# Designing a minibinder against a bacterial SCO protein

The target is an SCO family protein from a Gemmatimonadaceae bacterium. Its sequence, possibly one domain of the protein, is: MRLSIAGLAGLLLTACAGPSFNGVSLDPPERAPLLQLADSGGARFDLADERGKVVLVFFGYTHCPDICPTTLLDWRRAADLLGRKADDVRFVFVSVDPERDTPAATQRYAARFLPRIVGLTGTRPQIDAMLSTWKLASYRDGIPGDTNMVYTVSHPSQVFVVDRAGQLRLLHRAELTPAQVAADIRELL

The starting binder has 65 residues: QYSEEEVLSVPDEDFDALLDRLYDDYREAMQRAEDAPPGSGEARRALERARRLLRLILILIFKDQ

Folding the sequences together gives this model.
Amino acid sequence: MRLSIAGLAGLLLTACAGPSFNGVSLDPPERAPLLQLADSGGARFDLADERGKVVLVFFGYTHCPDICPTTLLDWRRAADLLGRKADDVRFVFVSVDPERDTPAATQRYAARFLPRIVGLTGTRPQIDAMLSTWKLASYRDGIPGDTNMVYTVSHPSQVFVVDRAGQLRLLHRAELTPAQVAADIRELL
Amino acid sequence: QYSEEEVLSVPDEDFDALLDRLYDDYREAMQRAEDAPPGSGEARRALERARRLLRLILILIFKDQ
């Protein structure tokens, strides 16, 4: 029963090479799921075209009373803290309520909090397919079969953080401060 | 303490400063609610203040809509 301390230390050093984050790390990171929707001008936004930037993705809607406006306000403060480095970040707000939210309305809503936010939505089939790809449908809180926009679905409150290589790296929960959000972004830039 | 009238009448050059102050006060109220015992009067009052501040923030952001 004799383990060399040098051999054990060598293995531990390789395990400690990664950065520390305030958000929940996905380990191993996964390629970010597909996100392709029309922006307010009718041009196609494609997450795959954002390689080289850190991308924050949040799924909400314009009639959300609390978590959506507070998330976008947190982004406003984080962008201010980042200064010019915010130019290497994409802030993406996706409406999952296309029955009420047009692409233009979604962009107007998001831009009021921070002009650089990209506001997106799509048709109901496009949104449903995207949510399935992002595994968000498993997030329903017990309303199978409920219809007609009267539902208590807990849409995700987390922000999905995609690194410059297109890997989904972090989940940011609402408890993170804007300074913590900005710090994680800096680690990924 | 801010009023809706103060928020609606803020000059354009003061918009960002007011928004930042309201947001800071909102975050402080949320922190007090988190630090207070769950279900306490202190937690409830802090959440009520946070809701009022969020309402003022949204009025400010959308006042020209």

The target site includes a helix carrying Pro69, Thr70, Leu73, Asp74, Arg76 and Arg77, another carrying Tyr109, Arg112 and Phe113, and nearby loops. The binder meets it with its second and third helices.

Every structure and binding effect described here is computed, not measured. Each variant is built on and compared with the baseline, the best design so far.

## Variant 1

Changing Asp20 to Asn and Ile57 to Glu is predicted to be a large setback. In the baseline, Asp20 forms salt bridges with target Arg76 and Arg77, and Ile57 rests on target Leu73. The variant cannot be placed reliably, perhaps because it removes a paired charge while putting another against a hydrocarbon side chain.

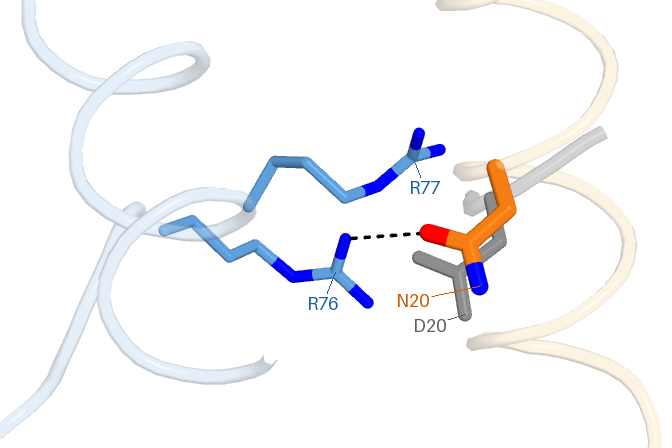
Asp20 to Asn beside target Arg76 and Arg77, with the old side chain gray, the new one orange and target residues blue. These views use one predicted model apiece and draw its polar contacts as dashes; only those that persist from model to model count as bonds in the text.

## Variant 2

When introduced together, Leu19 to Phe and Asp20 to Asn severely impair modelled binding. Phe19 keeps the leucine's contact with target Arg76 and adds Leu73, but Asn20 offers only a hydrogen bond to target Arg77 in place of the salt bridges. The lost charge is a plausible cause, though the bulkier ring may contribute.

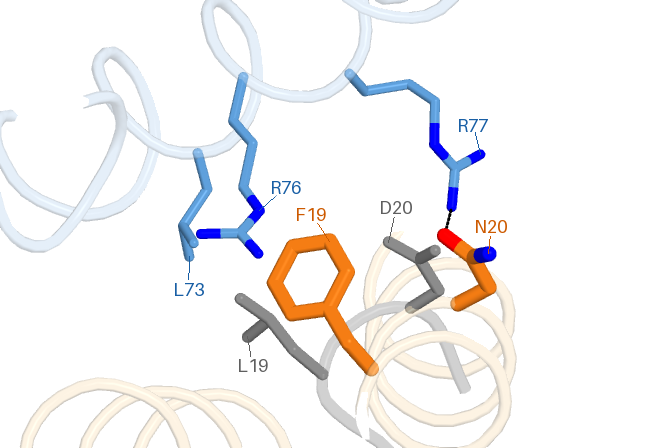
Leu19 to Phe and Asp20 to Asn, with target Leu73, Arg76 and Arg77.

## Variant 3

The variant with Asp16 to Arg, Tyr23 to Arg and Ile57 to Val is expected to lose much of its affinity. Asp16 normally pairs with target Arg76, while Tyr23 lies against target Leu73, Arg77 and Pro178 and hydrogen bonds to Asp74. No dependable binding mode emerges. The new arginines may repel the target's own, and valine may cover target Leu73 less well.

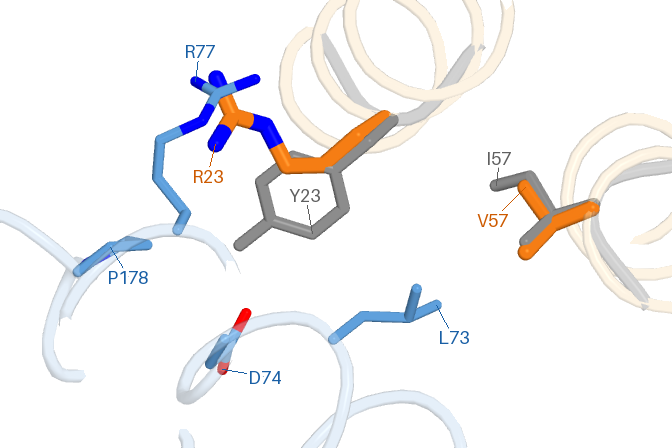
Tyr23 to Arg and Ile57 to Val, overlaid on the baseline pose with target Leu73, Asp74, Arg77 and Pro178.

## Variant 4

If we change Asp20 to Met and Arg27 to Trp, the binder is predicted to bind far worse. Met20 touches target Arg76 without pairing its charge. Trp27 trades a salt bridge to target Asp74 for a hydrogen bond, plus packing against Thr177 and Pro178. These contacts apparently do not repay what is lost.

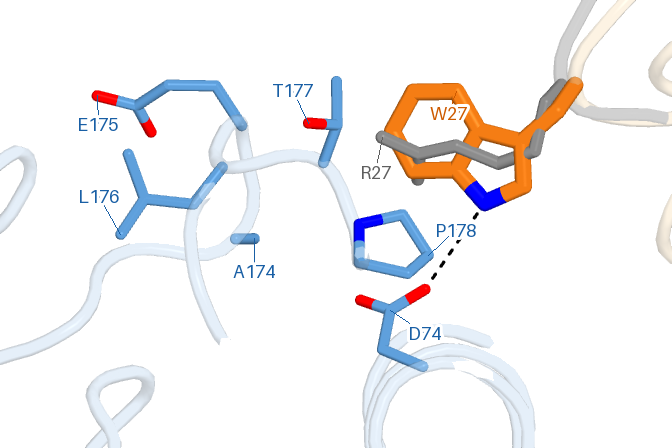
Arg27 to Trp, with target Asp74, Thr177 and Pro178.

## Variant 5

With Ile61 to Met and Phe62 to Met, computed affinity falls sharply. Met61 still meets target Arg112 and Phe113 but loses the backbone hydrogen bond to Arg112. Where Phe62 lay against target Tyr109, Arg112 and Phe113, Met62 only grazes the arginine. Two flexible side chains may fit this patch too loosely.

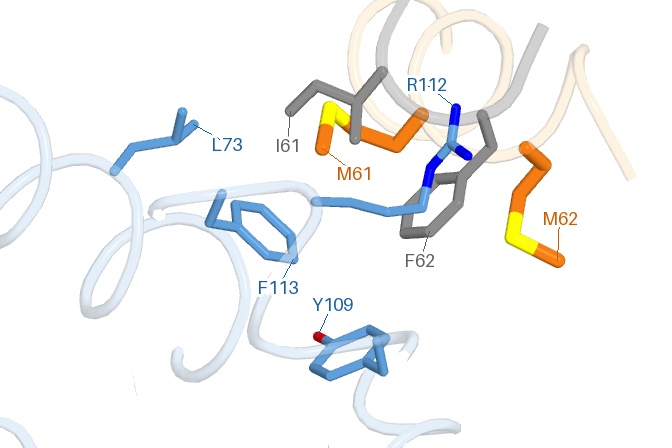
Ile61 to Met and Phe62 to Met, with target Tyr109, Arg112 and Phe113.

## Variant 6

For Tyr26 to Lys with Leu54 to Glu, the prediction is a much looser binder than the baseline. Both original residues contact target Thr70, and Leu54 also meets target Asp66. The model finds no trustworthy placement for the variant, and repulsion between the glutamate and that aspartate is one possible reason.

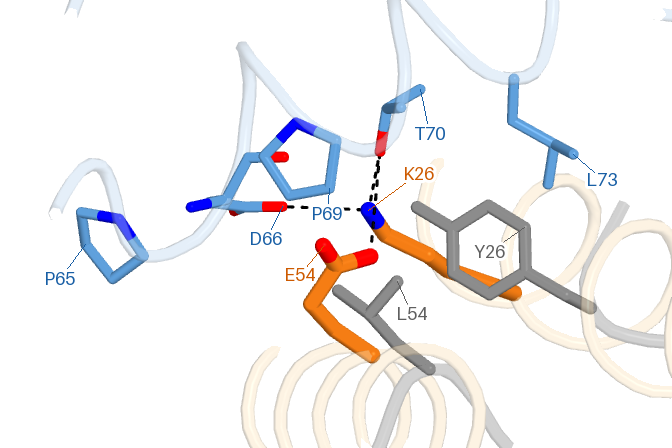
Leu54 to Glu and Tyr26 to Lys, with target Asp66, Pro69 and Thr70.

## Variant 7

Changing Tyr2 to Phe and Met30 to Lys is a predicted improvement. Neither position touches the target consistently, before or after. Binder Tyr26 gains a hydrogen bond to target Thr70 as binder Leu54 leaves that residue, but the contacts do not really explain the gain. Both changes enter the baseline.

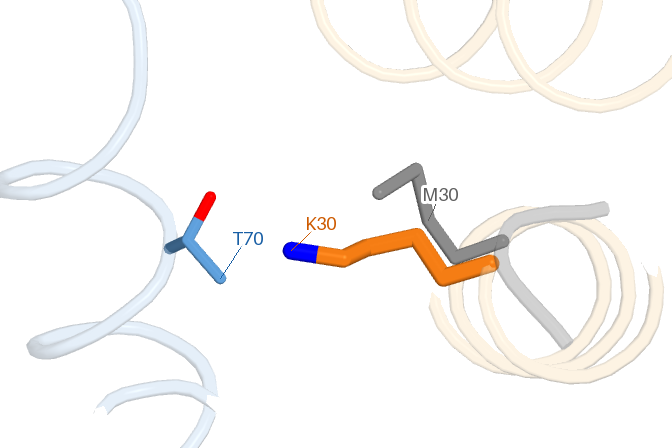
Met30 to Lys, with target Thr70.

## Variant 8

Introduced into this new baseline, Arg27 to Phe and Leu58 to Phe greatly weaken predicted binding. Phe27 gives up the salt bridge to target Asp74 and lies against Pro178. Position 58 moves from target Pro69 and Phe113 to His63. Either ring may be too bulky for its place.

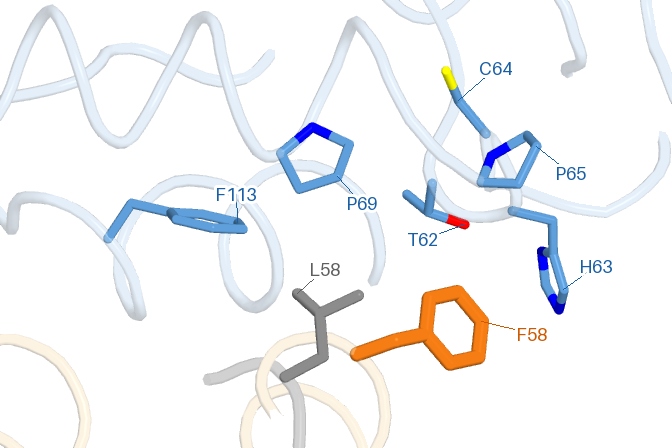
Leu58 to Phe, with target His63, Pro69 and Phe113.

## Variant 9

The variant with Leu58 to Lys and Ile61 to Ala is expected to keep roughly the baseline's affinity. Lys58 leaves target Phe113 but stays on Pro69 and hydrogen bonds to the Pro65 backbone. Ala61 loses packing against target Arg112, yet retains its backbone hydrogen bond there and its contact with Phe113. What survives seems sufficient, though neither change is kept.

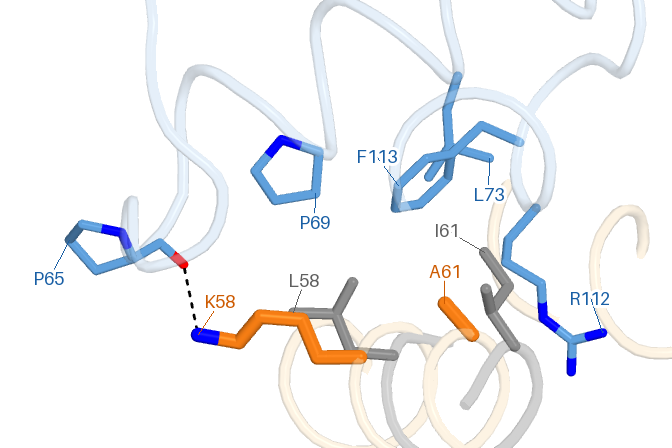
Leu58 to Lys and Ile61 to Ala, with target Pro65, Pro69, Arg112 and Phe113.

## Variant 10

If we change Asp24 to Asn and Arg27 to Leu, the binder is predicted to bind about equally well. At position 24, the salt bridge to target Arg77 becomes a hydrogen bond. Leu27 exchanges the bridge to target Asp74 for contact with Pro178. Neither ion pair looks essential, and the baseline stands.

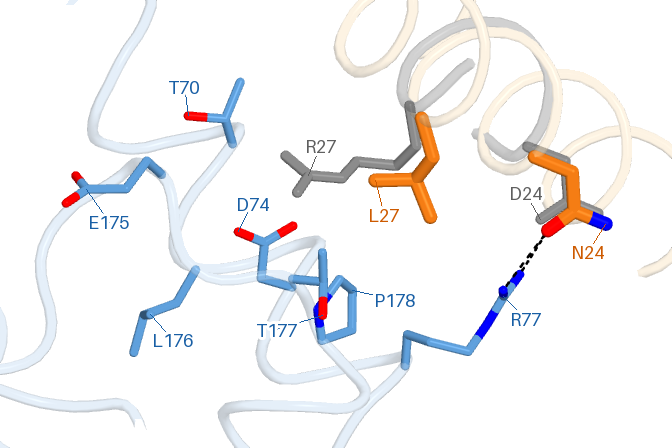
Arg27 to Leu and Asp24 to Asn, with target Asp74, Arg77 and Pro178.

## Variant 11

With Arg27 to Ser, Leu54 to Phe and Phe62 to Glu, computed affinity stays about level. Ser27 lets go of target Asp74, and Glu62 leaves the patch around target Tyr109. Phe54 covers target Asp66 and Pro69 as leucine did. New contacts from binder Phe15 and Leu60 to target Arg112 may compensate for the losses. Nothing is carried forward.

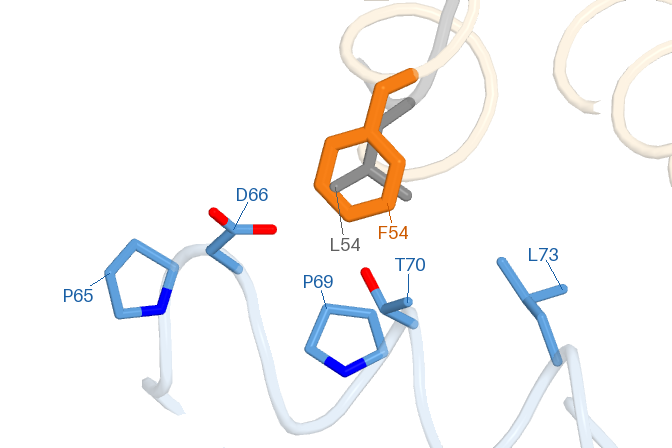
Leu54 to Phe, with target Asp66 and Pro69.

## Variant 12

For Tyr23 to Lys with Glu34 to Lys, the modelled binder is far looser than the baseline. Glu34 only brushes target Glu175, so suspicion falls on replacing the well-seated tyrosine with a positive charge near target Arg77. The variant's placement is too uncertain to confirm this.

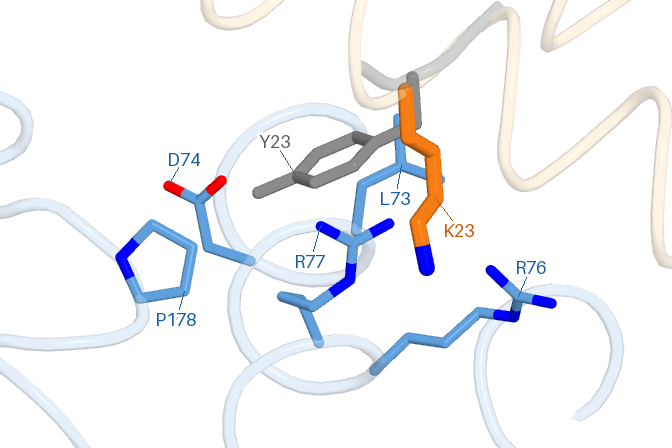
Tyr23 to Lys, overlaid on the baseline pose with target Leu73, Asp74 and Arg77.

## Variant 13

Changing Arg27 to Leu and Glu48 to Arg is predicted to be an improvement. Leu27 drops the salt bridge to target Asp74 and just skims Arg77, while position 48 has no lasting contact in either form. Elsewhere, binder Phe15 and Leu19 gain packing against target Arg112 and Leu73, respectively, and binder Tyr23 hydrogen bonds to the target Thr70 backbone. The benefit may be indirect. Both changes join the baseline.

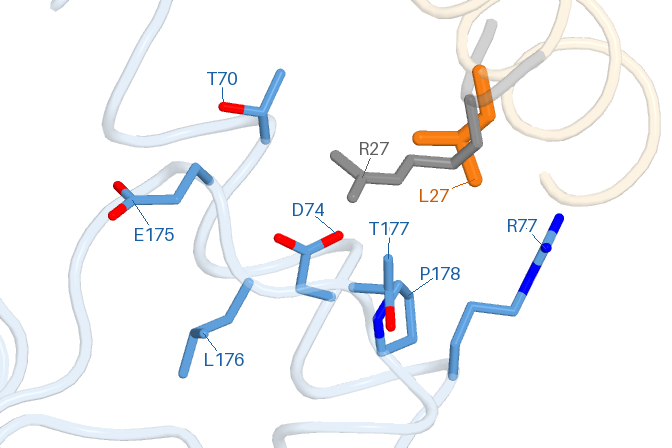
Arg27 to Leu, with target Asp74, Arg77 and Pro178.

## Variant 14

When introduced together, Phe2 to Tyr, Arg21 to Ala and Lys30 to Met impair modelled binding. None holds a stable target contact before or after, yet binder Phe15 and Leu60 disengage from target Arg112. Two of the changes undo variant 7, which fits its earlier benefit, although Ala21 could also matter.

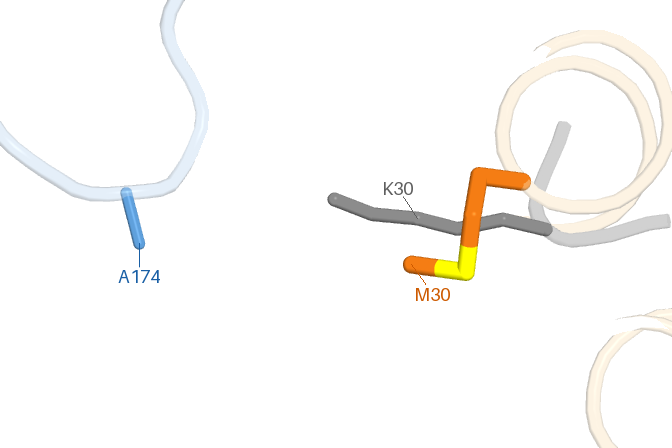
Lys30 to Met, with target Ala174.

## Variant 15

The variant with Ile57 to Leu, Phe62 to Leu and Asp64 to Leu is expected to lose a great deal of affinity. Position 57 stays on target Leu73, position 62 adds target Arg112 and Phe113 to Tyr109, and position 64 remains unengaged. These contacts hardly explain the drop, though binder Phe15 and Leu19 lose their recently gained packing.

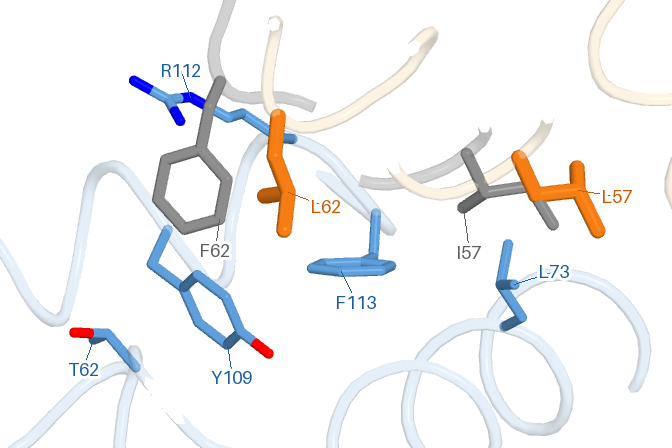
Phe62 to Leu and Ile57 to Leu, with target Leu73, Tyr109, Arg112 and Phe113.

## Variant 16

If we change Asp16 to Glu, Tyr23 to Lys and Leu60 to Ile, predicted binding is far worse. The binder shifts, and position 16 pairs with target Arg112 instead of Arg76. Lys23 loses the hydrogen bond to target Asp74 and sits near Arg76, presumably a repulsive arrangement. Ile60 lacks the former backbone hydrogen bond to target Arg112, and binder Asp20 parts from target Arg76.

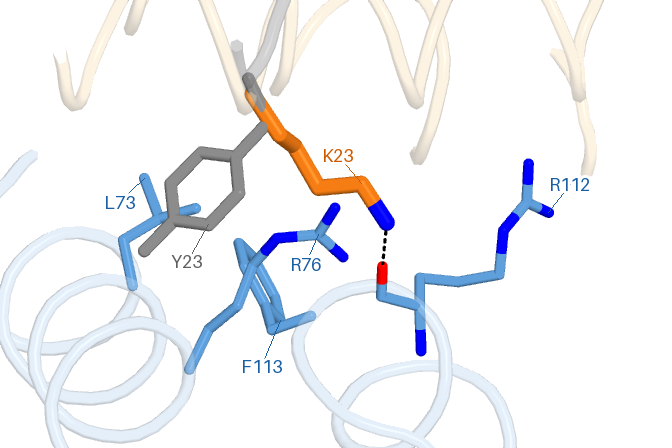
Tyr23 to Lys, with the old binder overlaid on the new pose beside target Leu73, Arg76 and Arg112.

## Variant 17

With Arg49 to Asp, Leu54 to Ile and Gln65 to Met, computed affinity increases. Position 49 stays out of contact, and Ile54 keeps target Asp66 while exchanging Pro69 for Thr70. Met65 replaces a hydrogen bond to target Arg108 with packing across Arg108, Tyr109 and Arg112, and binder Lys30 gains a hydrogen bond to the target Ala174 backbone. The broader packing plausibly helps, though no change is isolated. All three are kept.

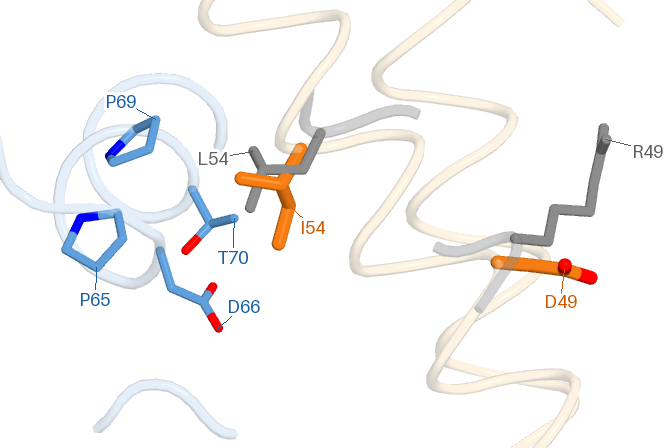
Leu54 to Ile and Arg49 to Asp, with target Asp66, Pro69 and Thr70.

## The final design

Variant 17 is the best overall, predicted to bind far better than the start. It carries Tyr2 to Phe, Arg27 to Leu, Met30 to Lys, Glu48 to Arg, Arg49 to Asp, Leu54 to Ile and Gln65 to Met.

Its sequence is: QFSEEEVLSVPDEDFDALLDRLYDDYLEAKQRAEDAPPGSGEARRALRDARRLIRLILILIFKDM

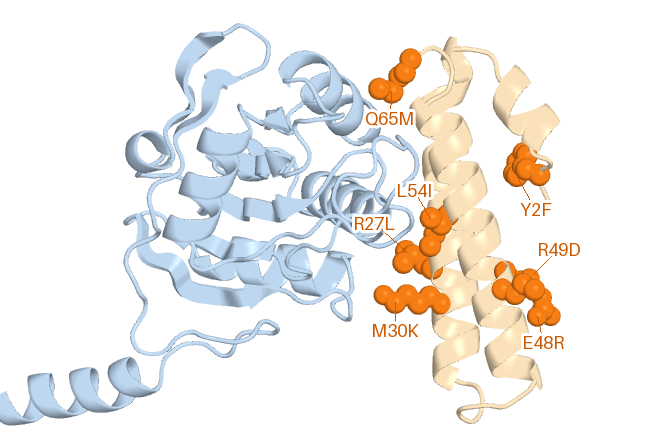
The final complex, with the target pale blue, the binder pale orange and side chains that differ from the start as orange spheres.

## What this target wants from a binder

Every variant combines changes, so preferences at single positions are inferences. On the binder's second helix, the predictions favor aspartates at 16 and 20 facing target Arg76, and a tyrosine at 23 that covers target Leu73, Arg77 and Pro178 while hydrogen bonding to Asp74. Binder Phe15, Leu19 and Tyr26 supply the surrounding packing.

On the third helix and tail, they favor nonpolar side chains: Ile54 against target Asp66 and Thr70, Ile57 against Leu73, Leu58 against Pro69, and Ile61, Phe62 and Met65 around target Tyr109 and Arg112. The binder's backbone also hydrogen bonds to that arginine. There is some latitude, since Lys58, Ala61 and Glu62 each appear in neutral variants, and the salt bridges from binder positions 24 and 27 seem dispensable.

The predictions disfavor designs that neutralize binder Asp20, put a positive charge at 23, place glutamate at 54 or 57, or add aromatic bulk at 27 or 58. Even conservative hydrophobic swaps among 57, 61 and 62 fare badly in the combinations tried.